A valine on a strand of the target sits at the center of this binding site, where side chains from two of the binder's loops converge. The target is an Ig-like domain-containing protein from Streptomyces capillispiralis, and the binder is a 125-residue nanobody. Every structure and outcome here comes from computer prediction, and none has been confirmed by experiment.

Target: MRGVSASGVRAAVLARGTAWGSEVTLELSGVRGPLECTLTAVTSGGAREALLKWKVPAQGWGVPGSSKERLVTMTGTSVTPEDITGYIIATTAGKTLLTLDRADSPG

Starting nanobody: QVQLQESGGGLVQAGGSLRLSCAASGGTSSLKYMGWFRQAPGKEREFVAASLVSIPRTYYADSVRGRFTISRDNAKNTVYLEMNSLKPEDTAVYYCAAGSSNKVVIDDPSSYAFWGQGTQVTVSS

Structure prediction before any mutation:
């Protein structure tokens, strides 16, 4: 799943099936800090599972004025890839930066 | 402790090709990403390319995209850099790098905990 927000936040999230659930990889750019952000999976039936939390430095990644292009971060979850219907990237203050849906993955 | 050893550097004419290899040994099962940086005299170390270990995702600096290809042989714990259409500005010491963190800024040297000794690539005009 991948997407771009109107403000230029770009993300790709890949879920690889494992014997214990999924290995989830987030690729993130187009974000300026200082911020603290979360990745949340949306599952079948609408449940939400927190997957990742990270800080964004003031210079950001993949934005004008930054020398750094992209964060790549990885985590595990017991949720299978089939049960993940989307992702939410948000700040810990509650602002949604980007929502990814399976139906809205442009490839 | 993970150890990285580069090979394949040398002198080549502009337009030529080289293949760099980096063999990893030690606690390699913990590695999550491997890549290449380079440093020309008087310049800062610059990102070239990287590959994730568990999935086939690769990343390239804009200056090498379309000319360089990173690949990985998991059975041999070895990463390769195929360098084609080489230019004099590609002249540098090339370093293999790797890390085991769950968070990596892919083009930031500080995200890589393990480094090789470097191999010289010289591209003559």
């Amino acid at each position: 799943m991948r997407g771009v927000s109107a403000s230029g936040v770009r993300a790709a999230v890949l879920a690889r099936g494992t014997a214990w659930g999924s290995e989830v990889t987030l690729e993130l750019s187009g974000v300026r800090g200082p911020l603290e952000c979360t990745l949340t999976a949306v599952t079948s039936g609408g449940a939400r599972e927190a997957l990742l939390k990270w800080k964004v430095p003031a210079q950001g990644w993949g934005v004008p004025g930054s020398s750094k292009e992209r964060l790549v971060t990885m985590t595990g979850t017991s949720v299978t890839p089939e049960d993940i219907t989307g992702y939410i990237i948000a700040t810990t203050a509650g602002k949604t930066l980007l929502t990814l849906d399976r139906a809205d993955s442009p490839g | 402790q993970v150890q990285l050893q580069e090979s394949g550097g040398g002198l080549v004419q502009a337009g030529g090709s080289l293949r760099l290899s980096c063999a990893a040994s030690g606690g390699t099962s913990s590695l999550k990403y491997m890549g290449w940086f380079r440093q020309a005299p008087g310049k800062e170390r610059e990102f070239v390319a990287a590959s994730l270990v568990s999935i086939p995702r690769t990343y390239y600096a804009d200056s090498v995209r379309g000319r360089f290809t990173i690949s990985r042989d998991n059975a041999k714990n070895t990463v390769y850099l195929e360098m084609n259409s080489l230019k004099p500005e590609d002249t540098a010491v090339y370093y293999c790098a790797a890390g085991s963190s769950n968070k990596v800024v892919i083009d930031d040297p500080s995200s890589y905990a393990f480094w090789g000794q470097g191999t010289q690539v010289t591209v003559s005009s």

Residues are numbered sequentially along each chain, with no antibody numbering scheme. The central valine is the target's V72. The nanobody's CDR3 loop pairs backbone to backbone with the target from R70 to M74, while CDR2 reaches across to the target's R16, E23, T25 and E27. Each variant is compared with the parent sequence, the best design up to that point, and its mutations are dropped unless it improves on that parent.

The binder's P109, in CDR3, only grazes the target's K68. In which direction does P109L shift predicted affinity?

Result: Downward; affinity likely drops. Leucine makes no lasting contact, although the binder's I55 picks up the target's L14. The contacts explain little, but proline's rigid ring may help shape the loop.

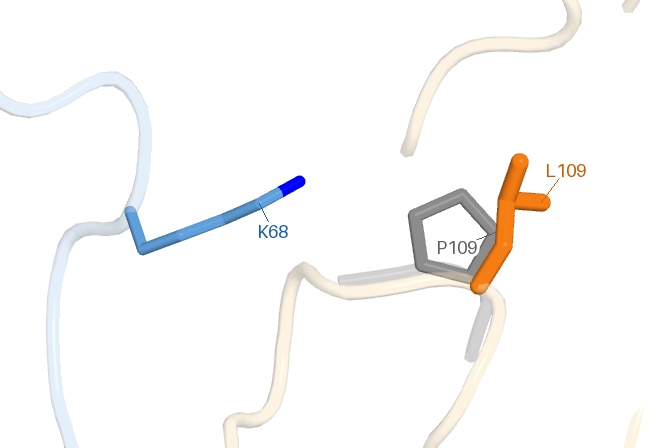
P109L beside the target's K68, with the old side chain in gray, the new one in orange and target residues in blue. These views use one predicted model apiece and draw its polar contacts as dashes; the discussion ignores those that don't recur across predictions.

The binder's S54 hydrogen-bonds to the target's E23, its R57 forms a salt bridge with E27 and touches L14, and its V105 rests on W61 and K68. Is this binder improved by S54D, R57L and V105L together?

Result: It appears not; predicted binding worsens sharply. The model cannot place the variant reliably. An acid facing E23 and the loss of a charge partner for E27 are both plausible causes, but neither is tested alone here.

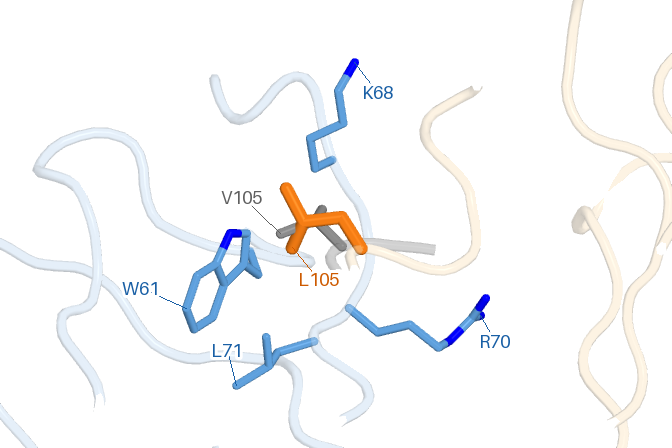
V105L with the target's W61, K68, R70 and L71.

In CDR3, the binder's S100 has no stable contact with the target. Would S100T hurt the binder's grip?

Result: No, binding is expected to hold steady. Threonine also stays clear of the target, so its extra methyl group probably has nothing to act on.

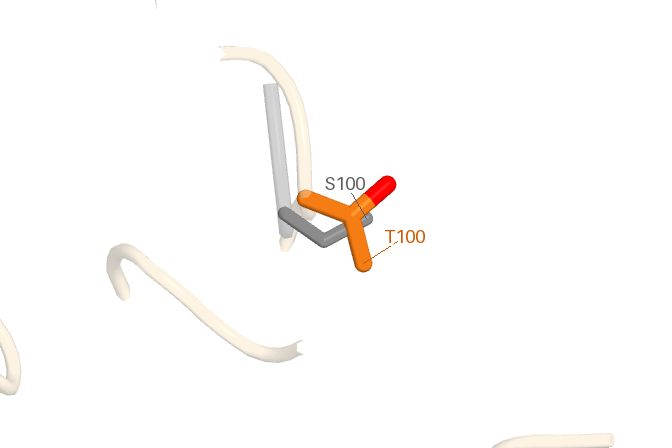
S100T, with no target residue close enough to draw.

The binder's L52, Y59 and V104 all lean on the target's V72. Y59 also hydrogen-bonds to E27, and V104 pairs with the V72 backbone. With L52S, Y59F and V104I, does the variant still hold on as well as before?

Result: No, it is predicted to hold on far less well, and no dependable binding pose emerges. Serine removes hydrophobic bulk and phenylalanine lacks the hydroxyl that reaches E27. Either could matter, as could the longer isoleucine.

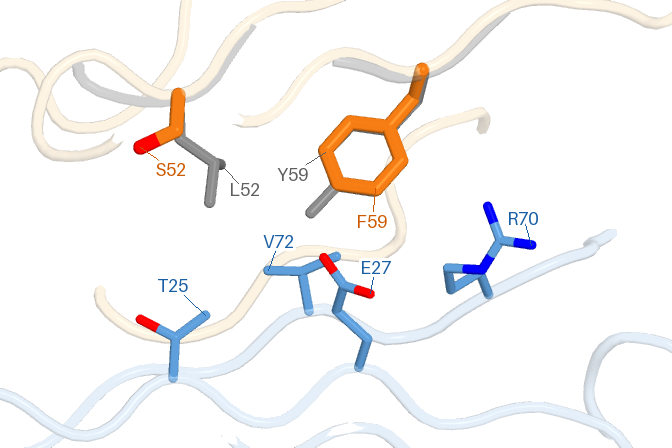
Y59F and L52S, overlaid on the parent's pose, with the target's T25, E27, R70 and V72.

The binder's P56 has no regular contact, its K103 lies against the target's W54 and T73, and its I106 touches V72 while pairing with the R70 backbone. Which way do P56D, K103I and I106P together move predicted affinity?

Result: Upward, by a large margin, and this variant becomes the parent sequence. I103 nestles against the target's L52, L71 and T73, a largely nonpolar patch that plausibly suits isoleucine better than lysine. P106 has no backbone NH and gives up the hydrogen bond, but it rests on R70 and V72 and may stiffen the loop. D56 stays off the target, and a few contacts lapse elsewhere, including that of the binder's R57 with L14. The gain cannot be assigned to any one mutation.

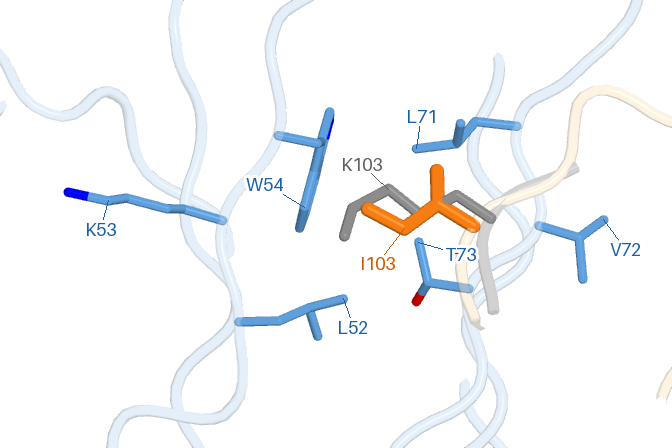
K103I with the target's L52, W54, L71, V72 and T73.

The binder's S54, in CDR2, still hydrogen-bonds to the target's E23. Does S54E improve the binder?

Result: It appears not; modelled binding worsens. The hydrogen bond disappears and glutamate merely brushes the target's M74. Repulsion from the negative E23 is a likely reason.

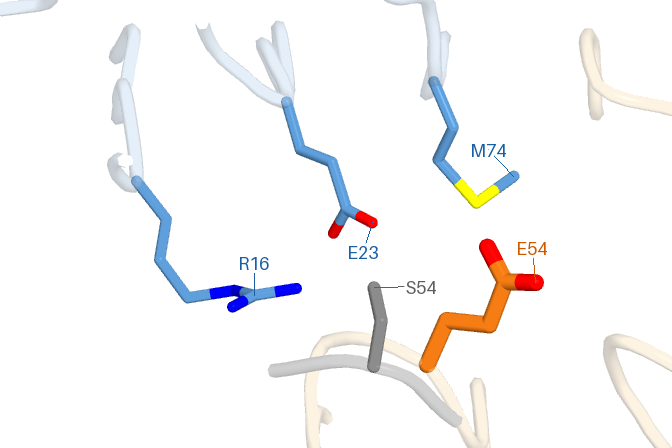
S54E with the target's R16, E23 and M74.

The binder's L52 and V104 flank the target's V72, and its S54 bonds to E23. Would combining L52I, S54W and V104Q hurt its grip?

Result: Yes, it is predicted to weaken binding greatly, leaving the pose uncertain. Glutamine brings a polar amide to a hydrophobic contact, tryptophan is far larger than serine, and isoleucine changes the branching beside V72. Their effects cannot be separated.

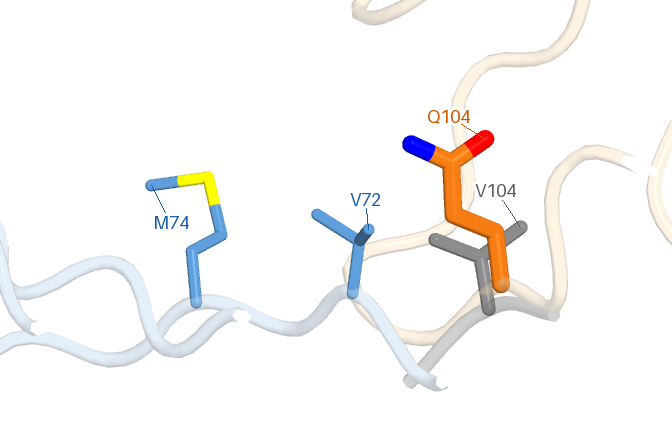
V104Q with the target's V72 and M74.

The binder's V104 meets the target's V72 through both its side chain and its backbone. Does the V104F variant hold onto the target as well as before?

Result: Yes, and even better in the prediction, so F104 joins the parent sequence. Phenylalanine keeps both interactions and extends to the target's M74, while the binder's R57 regains L14. The ring probably helps by covering more nonpolar surface than valine can.

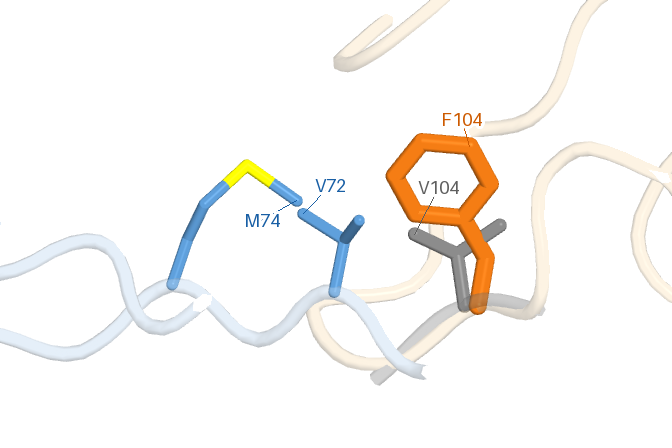
V104F with the target's V72 and M74.

The binder's I103 now sits on the target's L52, L71 and T73, its F104 covers V72 and M74, and its S54 bonds to E23. Predict the direction in which S54A, I103F and F104G together shift affinity.

Result: Downward; affinity likely drops steeply. A54 only skims R16 and E23, F103 leaves the isoleucine's patch for V72, and G104 keeps just the backbone pairing. The binder's R65 also comes near the like-charged R70 of the target. Lost hydrophobic packing probably contributes, though no mutation is isolated.

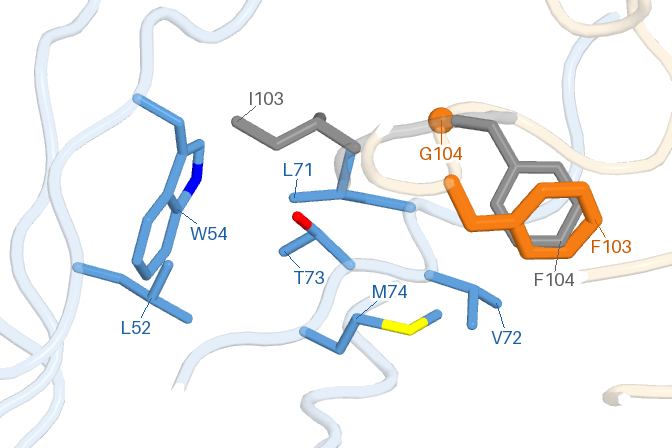
I103F and F104G with the target's L52, W54, L71, V72, T73 and M74.

The binder's S54 offers the target's E23 a small, uncharged hydroxyl. Is the binder improved by S54R?

Result: It appears not; predicted binding is about the same. Arginine lies against E23 and forms a salt bridge with it, but also approaches the target's positive R16. The attraction and repulsion may roughly cancel.

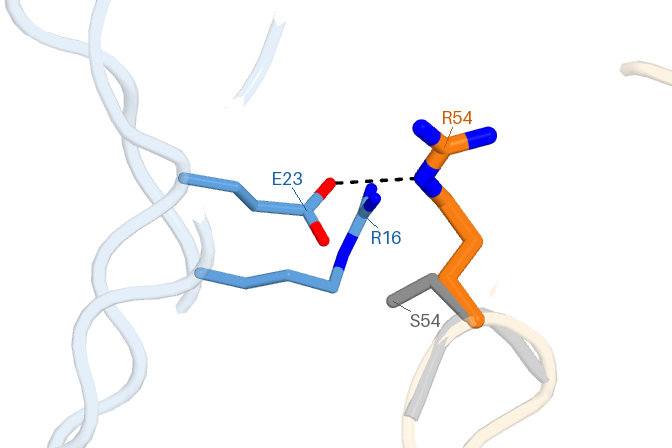
S54R with the target's R16 and E23.

In CDR3, the binder's S101 makes only glancing contact with the target's M74. Would S101M loosen the binder's hold?

Result: No, modelled binding stays about level. Methionine touches M74 just as lightly, which suggests that added hydrophobic length earns nothing unless it reaches the target.

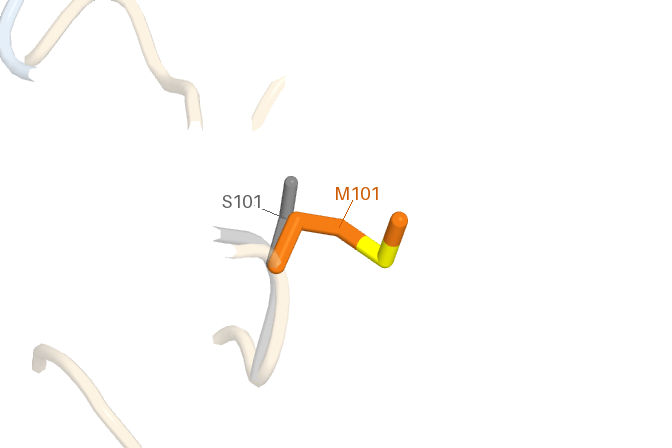
S101M, with no target residue near enough to be shown.

The binder's D107 rests on the target's K68 and hydrogen-bonds to the backbone of E69. Does the D107K variant still hold on as well as before?

Result: No, its predicted hold is much weaker. Lysine loses both interactions and only grazes S67 and E69. The binder's D108 gains a salt bridge with K68 and its N102 a hydrogen bond to T73, while its I103 slips off the target's L52. Lysine cannot accept a hydrogen bond as aspartate does, and its charge probably sits poorly near K68 and R70.

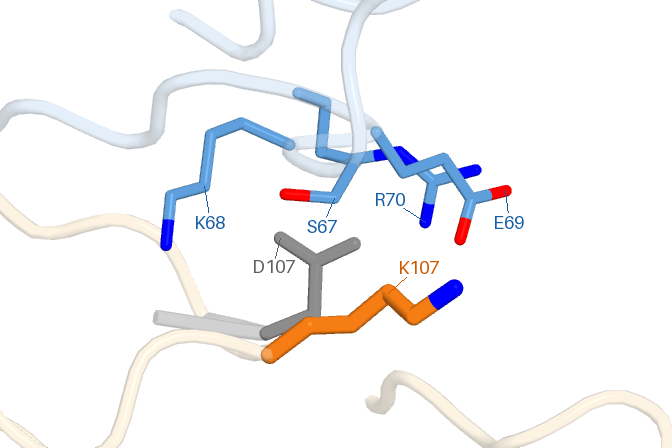
D107K with the target's S67, K68, E69 and R70.

The binder's L52 touches the target's V72 and M74, its I55 touches R16 and T25, and its V105 touches W61, K68 and L71. In which direction do L52M, I55H and V105E together shift predicted affinity?

Result: Downward; affinity likely falls. M52 keeps the leucine's contacts. H55 hydrogen-bonds to T25 but leaves R16, and E105 hydrogen-bonds to W61 but leaves L71. The binder's N102 and D108 add contacts, while its I103 loses the target's L52. The new polar bonds may not repay the lost packing, though the cause is unresolved.

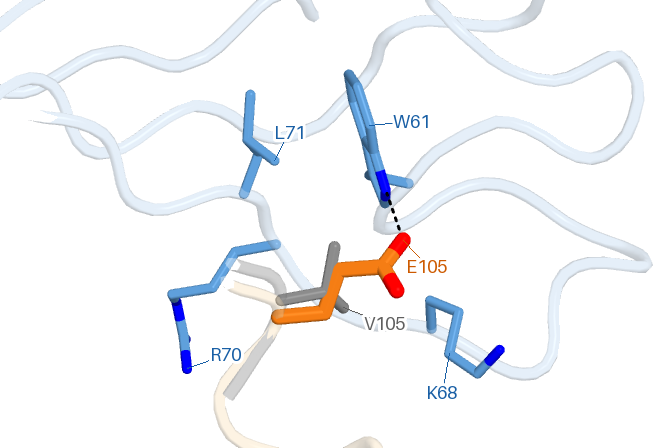
V105E with the target's W61, K68, R70 and L71.

The binder's V105 lies among the target's W61, K68 and L71. Does V105Y alone make a better binder?

Result: It appears not; computed binding is far worse. Tyrosine touches the same residues, but the binder's I103 loses the target's L52 and L71, and the binder's own L52 loses M74. New polar bonds from the binder's N102 and D108 do not compensate. The large ring probably pushes the loop out of its close fit.

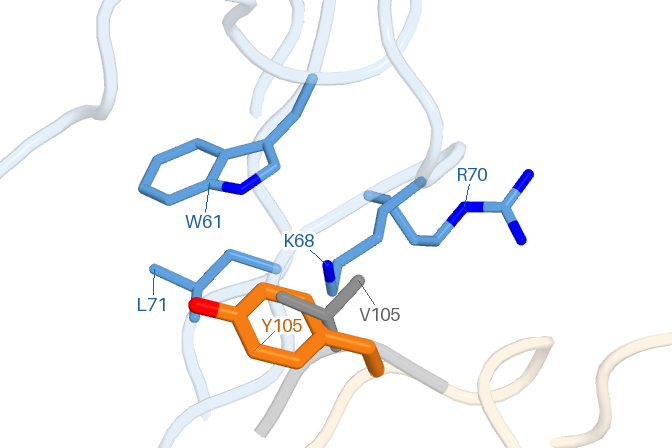
V105Y with the target's W61, K68, R70 and L71.

The binder's N102 forms a backbone-to-backbone hydrogen bond with the target's M74. Would N102G hurt the binder's grip?

Result: No, predicted binding holds steady. Glycine makes the same bond, so the asparagine side chain seems to contribute little.

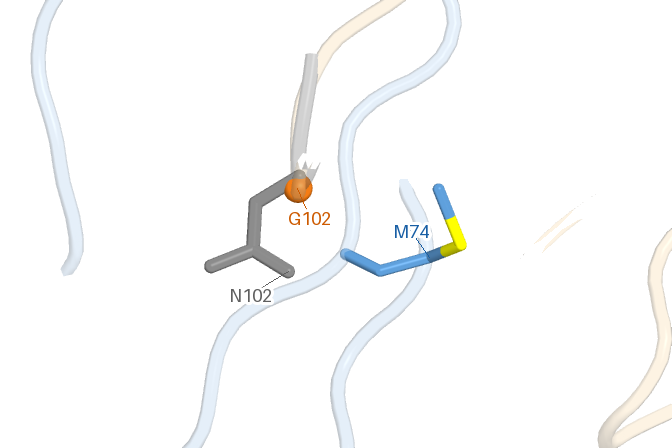
N102G with the target's M74.

The binder's Y59 hydrogen-bonds to the target's E27 and lies across E27, R70 and V72. Does the Y59R variant hold on as well as its parent?

Result: No, it is expected to hold on far less well. Arginine forms a salt bridge with E27 and still touches R70, but it leaves V72 and brings positive charge close to R2 and R70. The binder's I55 gains L14, while its L52 loses M74. Repulsion and the missing ring probably outweigh the salt bridge.

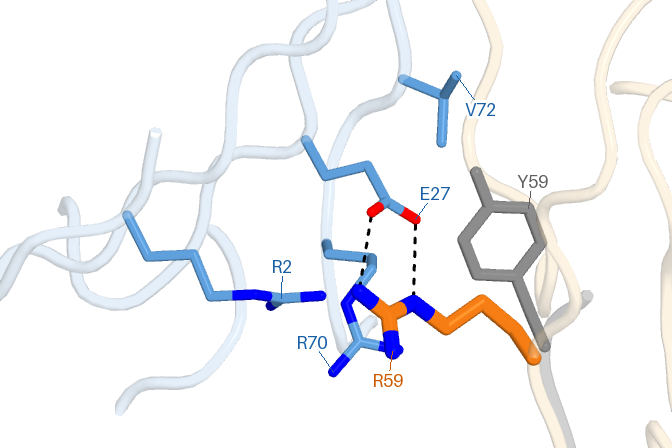
Y59R with the target's R2, E27, R70 and V72.

The binder's L52 sits on the target's V72 and M74, its S54 bonds to E23, and its S101 brushes M74. Which way do L52Y, S54R and S101V together move predicted affinity?

Result: Sharply downward, and the model finds no convincing pose. S54R alone is roughly neutral and position 101 tolerates methionine, so suspicion falls on tyrosine crowding position 52. That remains an inference, since L52Y is not tested alone.

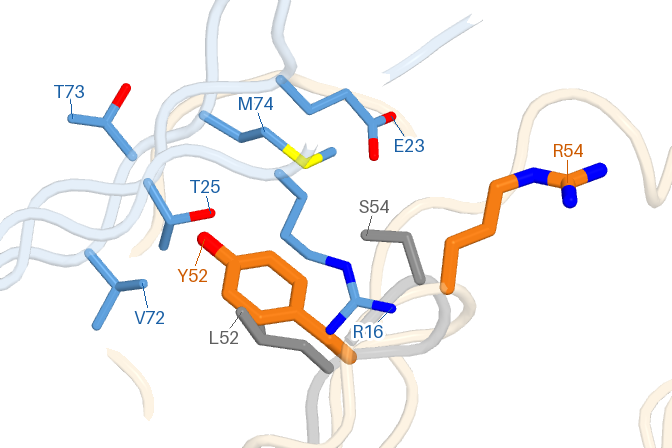
L52Y and S54R with the target's R16, E23, T25, V72 and M74.

The binder's D107 touches the target's K68 and bonds to the E69 backbone. Is the binder improved by D107W?

Result: It appears not; predicted binding worsens. Tryptophan spreads over K68, E69 and R70 without the hydrogen bond, while the binder's P106 loses R70 and its I55 loses R16. As with lysine, the likely cost is giving up a short, negative hydrogen-bond acceptor.

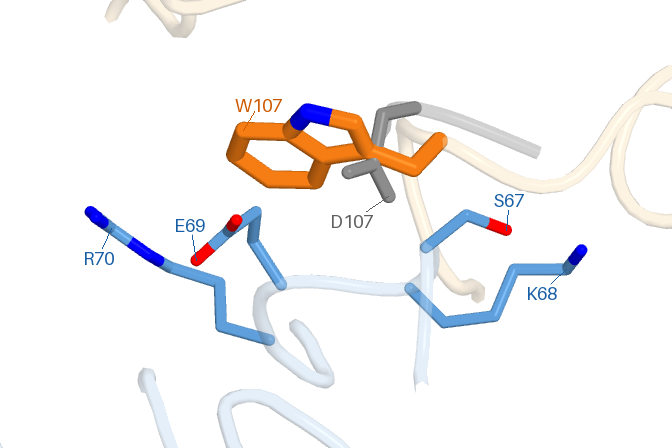
D107W with the target's S67, K68, E69 and R70.

The binder's R57 forms a salt bridge with the target's E27 and touches L14, but it also lies near the positive R2. Would R57T hurt the binder's grip?

Result: Yes, it is predicted to weaken binding. Threonine hardly reaches E27 and misses L14. The salt bridge and packing seem to be worth more than relief from R2.

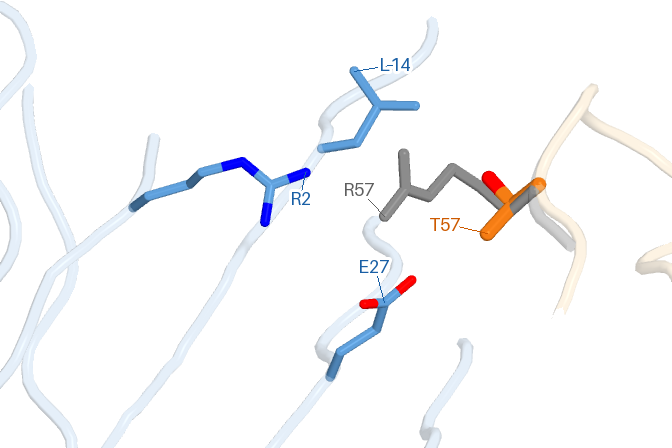
R57T with the target's R2, L14 and E27.

The best design overall carries P56D, K103I, V104F and I106P. It is predicted to bind far better than the starting nanobody, and its interface is modelled with confidence.

Final nanobody: QVQLQESGGGLVQAGGSLRLSCAASGGTSSLKYMGWFRQAPGKEREFVAASLVSIDRTYYADSVRGRFTISRDNAKNTVYLEMNSLKPEDTAVYYCAAGSSNIFVPDDPSSYAFWGQGTQVTVSS

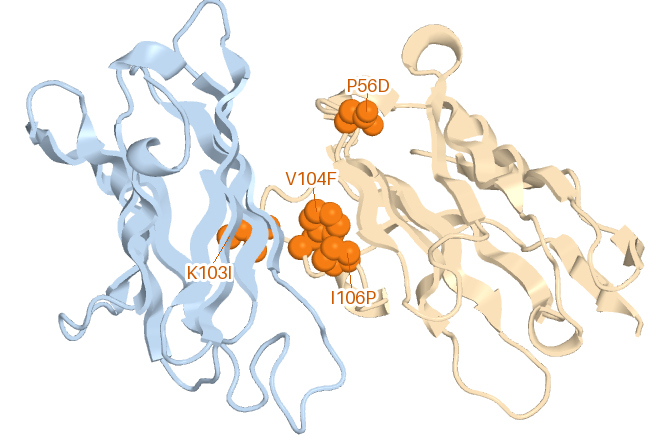
The whole final complex, with the target in pale blue, the binder in pale orange and the side chains that differ from the start as orange spheres.

For this target, the predictions favor a CDR3 that pairs with the backbone at V72 and M74 and covers the nearby nonpolar surface. Phenylalanine at binder position 104 has the clearest support. Isoleucine at 103 and proline at 106 fit well, though their benefit is seen only jointly with D56. Position 105 favors compact valine over bulky tyrosine, and 107 favors aspartate, which bonds to the target's E69 backbone, over lysine or tryptophan. Proline at 109 is worth keeping despite its faint contact.

In CDR2, the predictions favor tyrosine at 59 to span the target's E27 and V72, arginine at 57 to pair with E27, and serine or arginine at 54 to meet E23. Leucine at 52 and isoleucine at 55 supply packing, though neither is tested alone. Binder positions 100 to 102 tolerate the single mutations tried without predicted gain. The changes to avoid are an acid facing E23, positive charge at 59 or 107, and extra bulk that unseats neighboring contacts.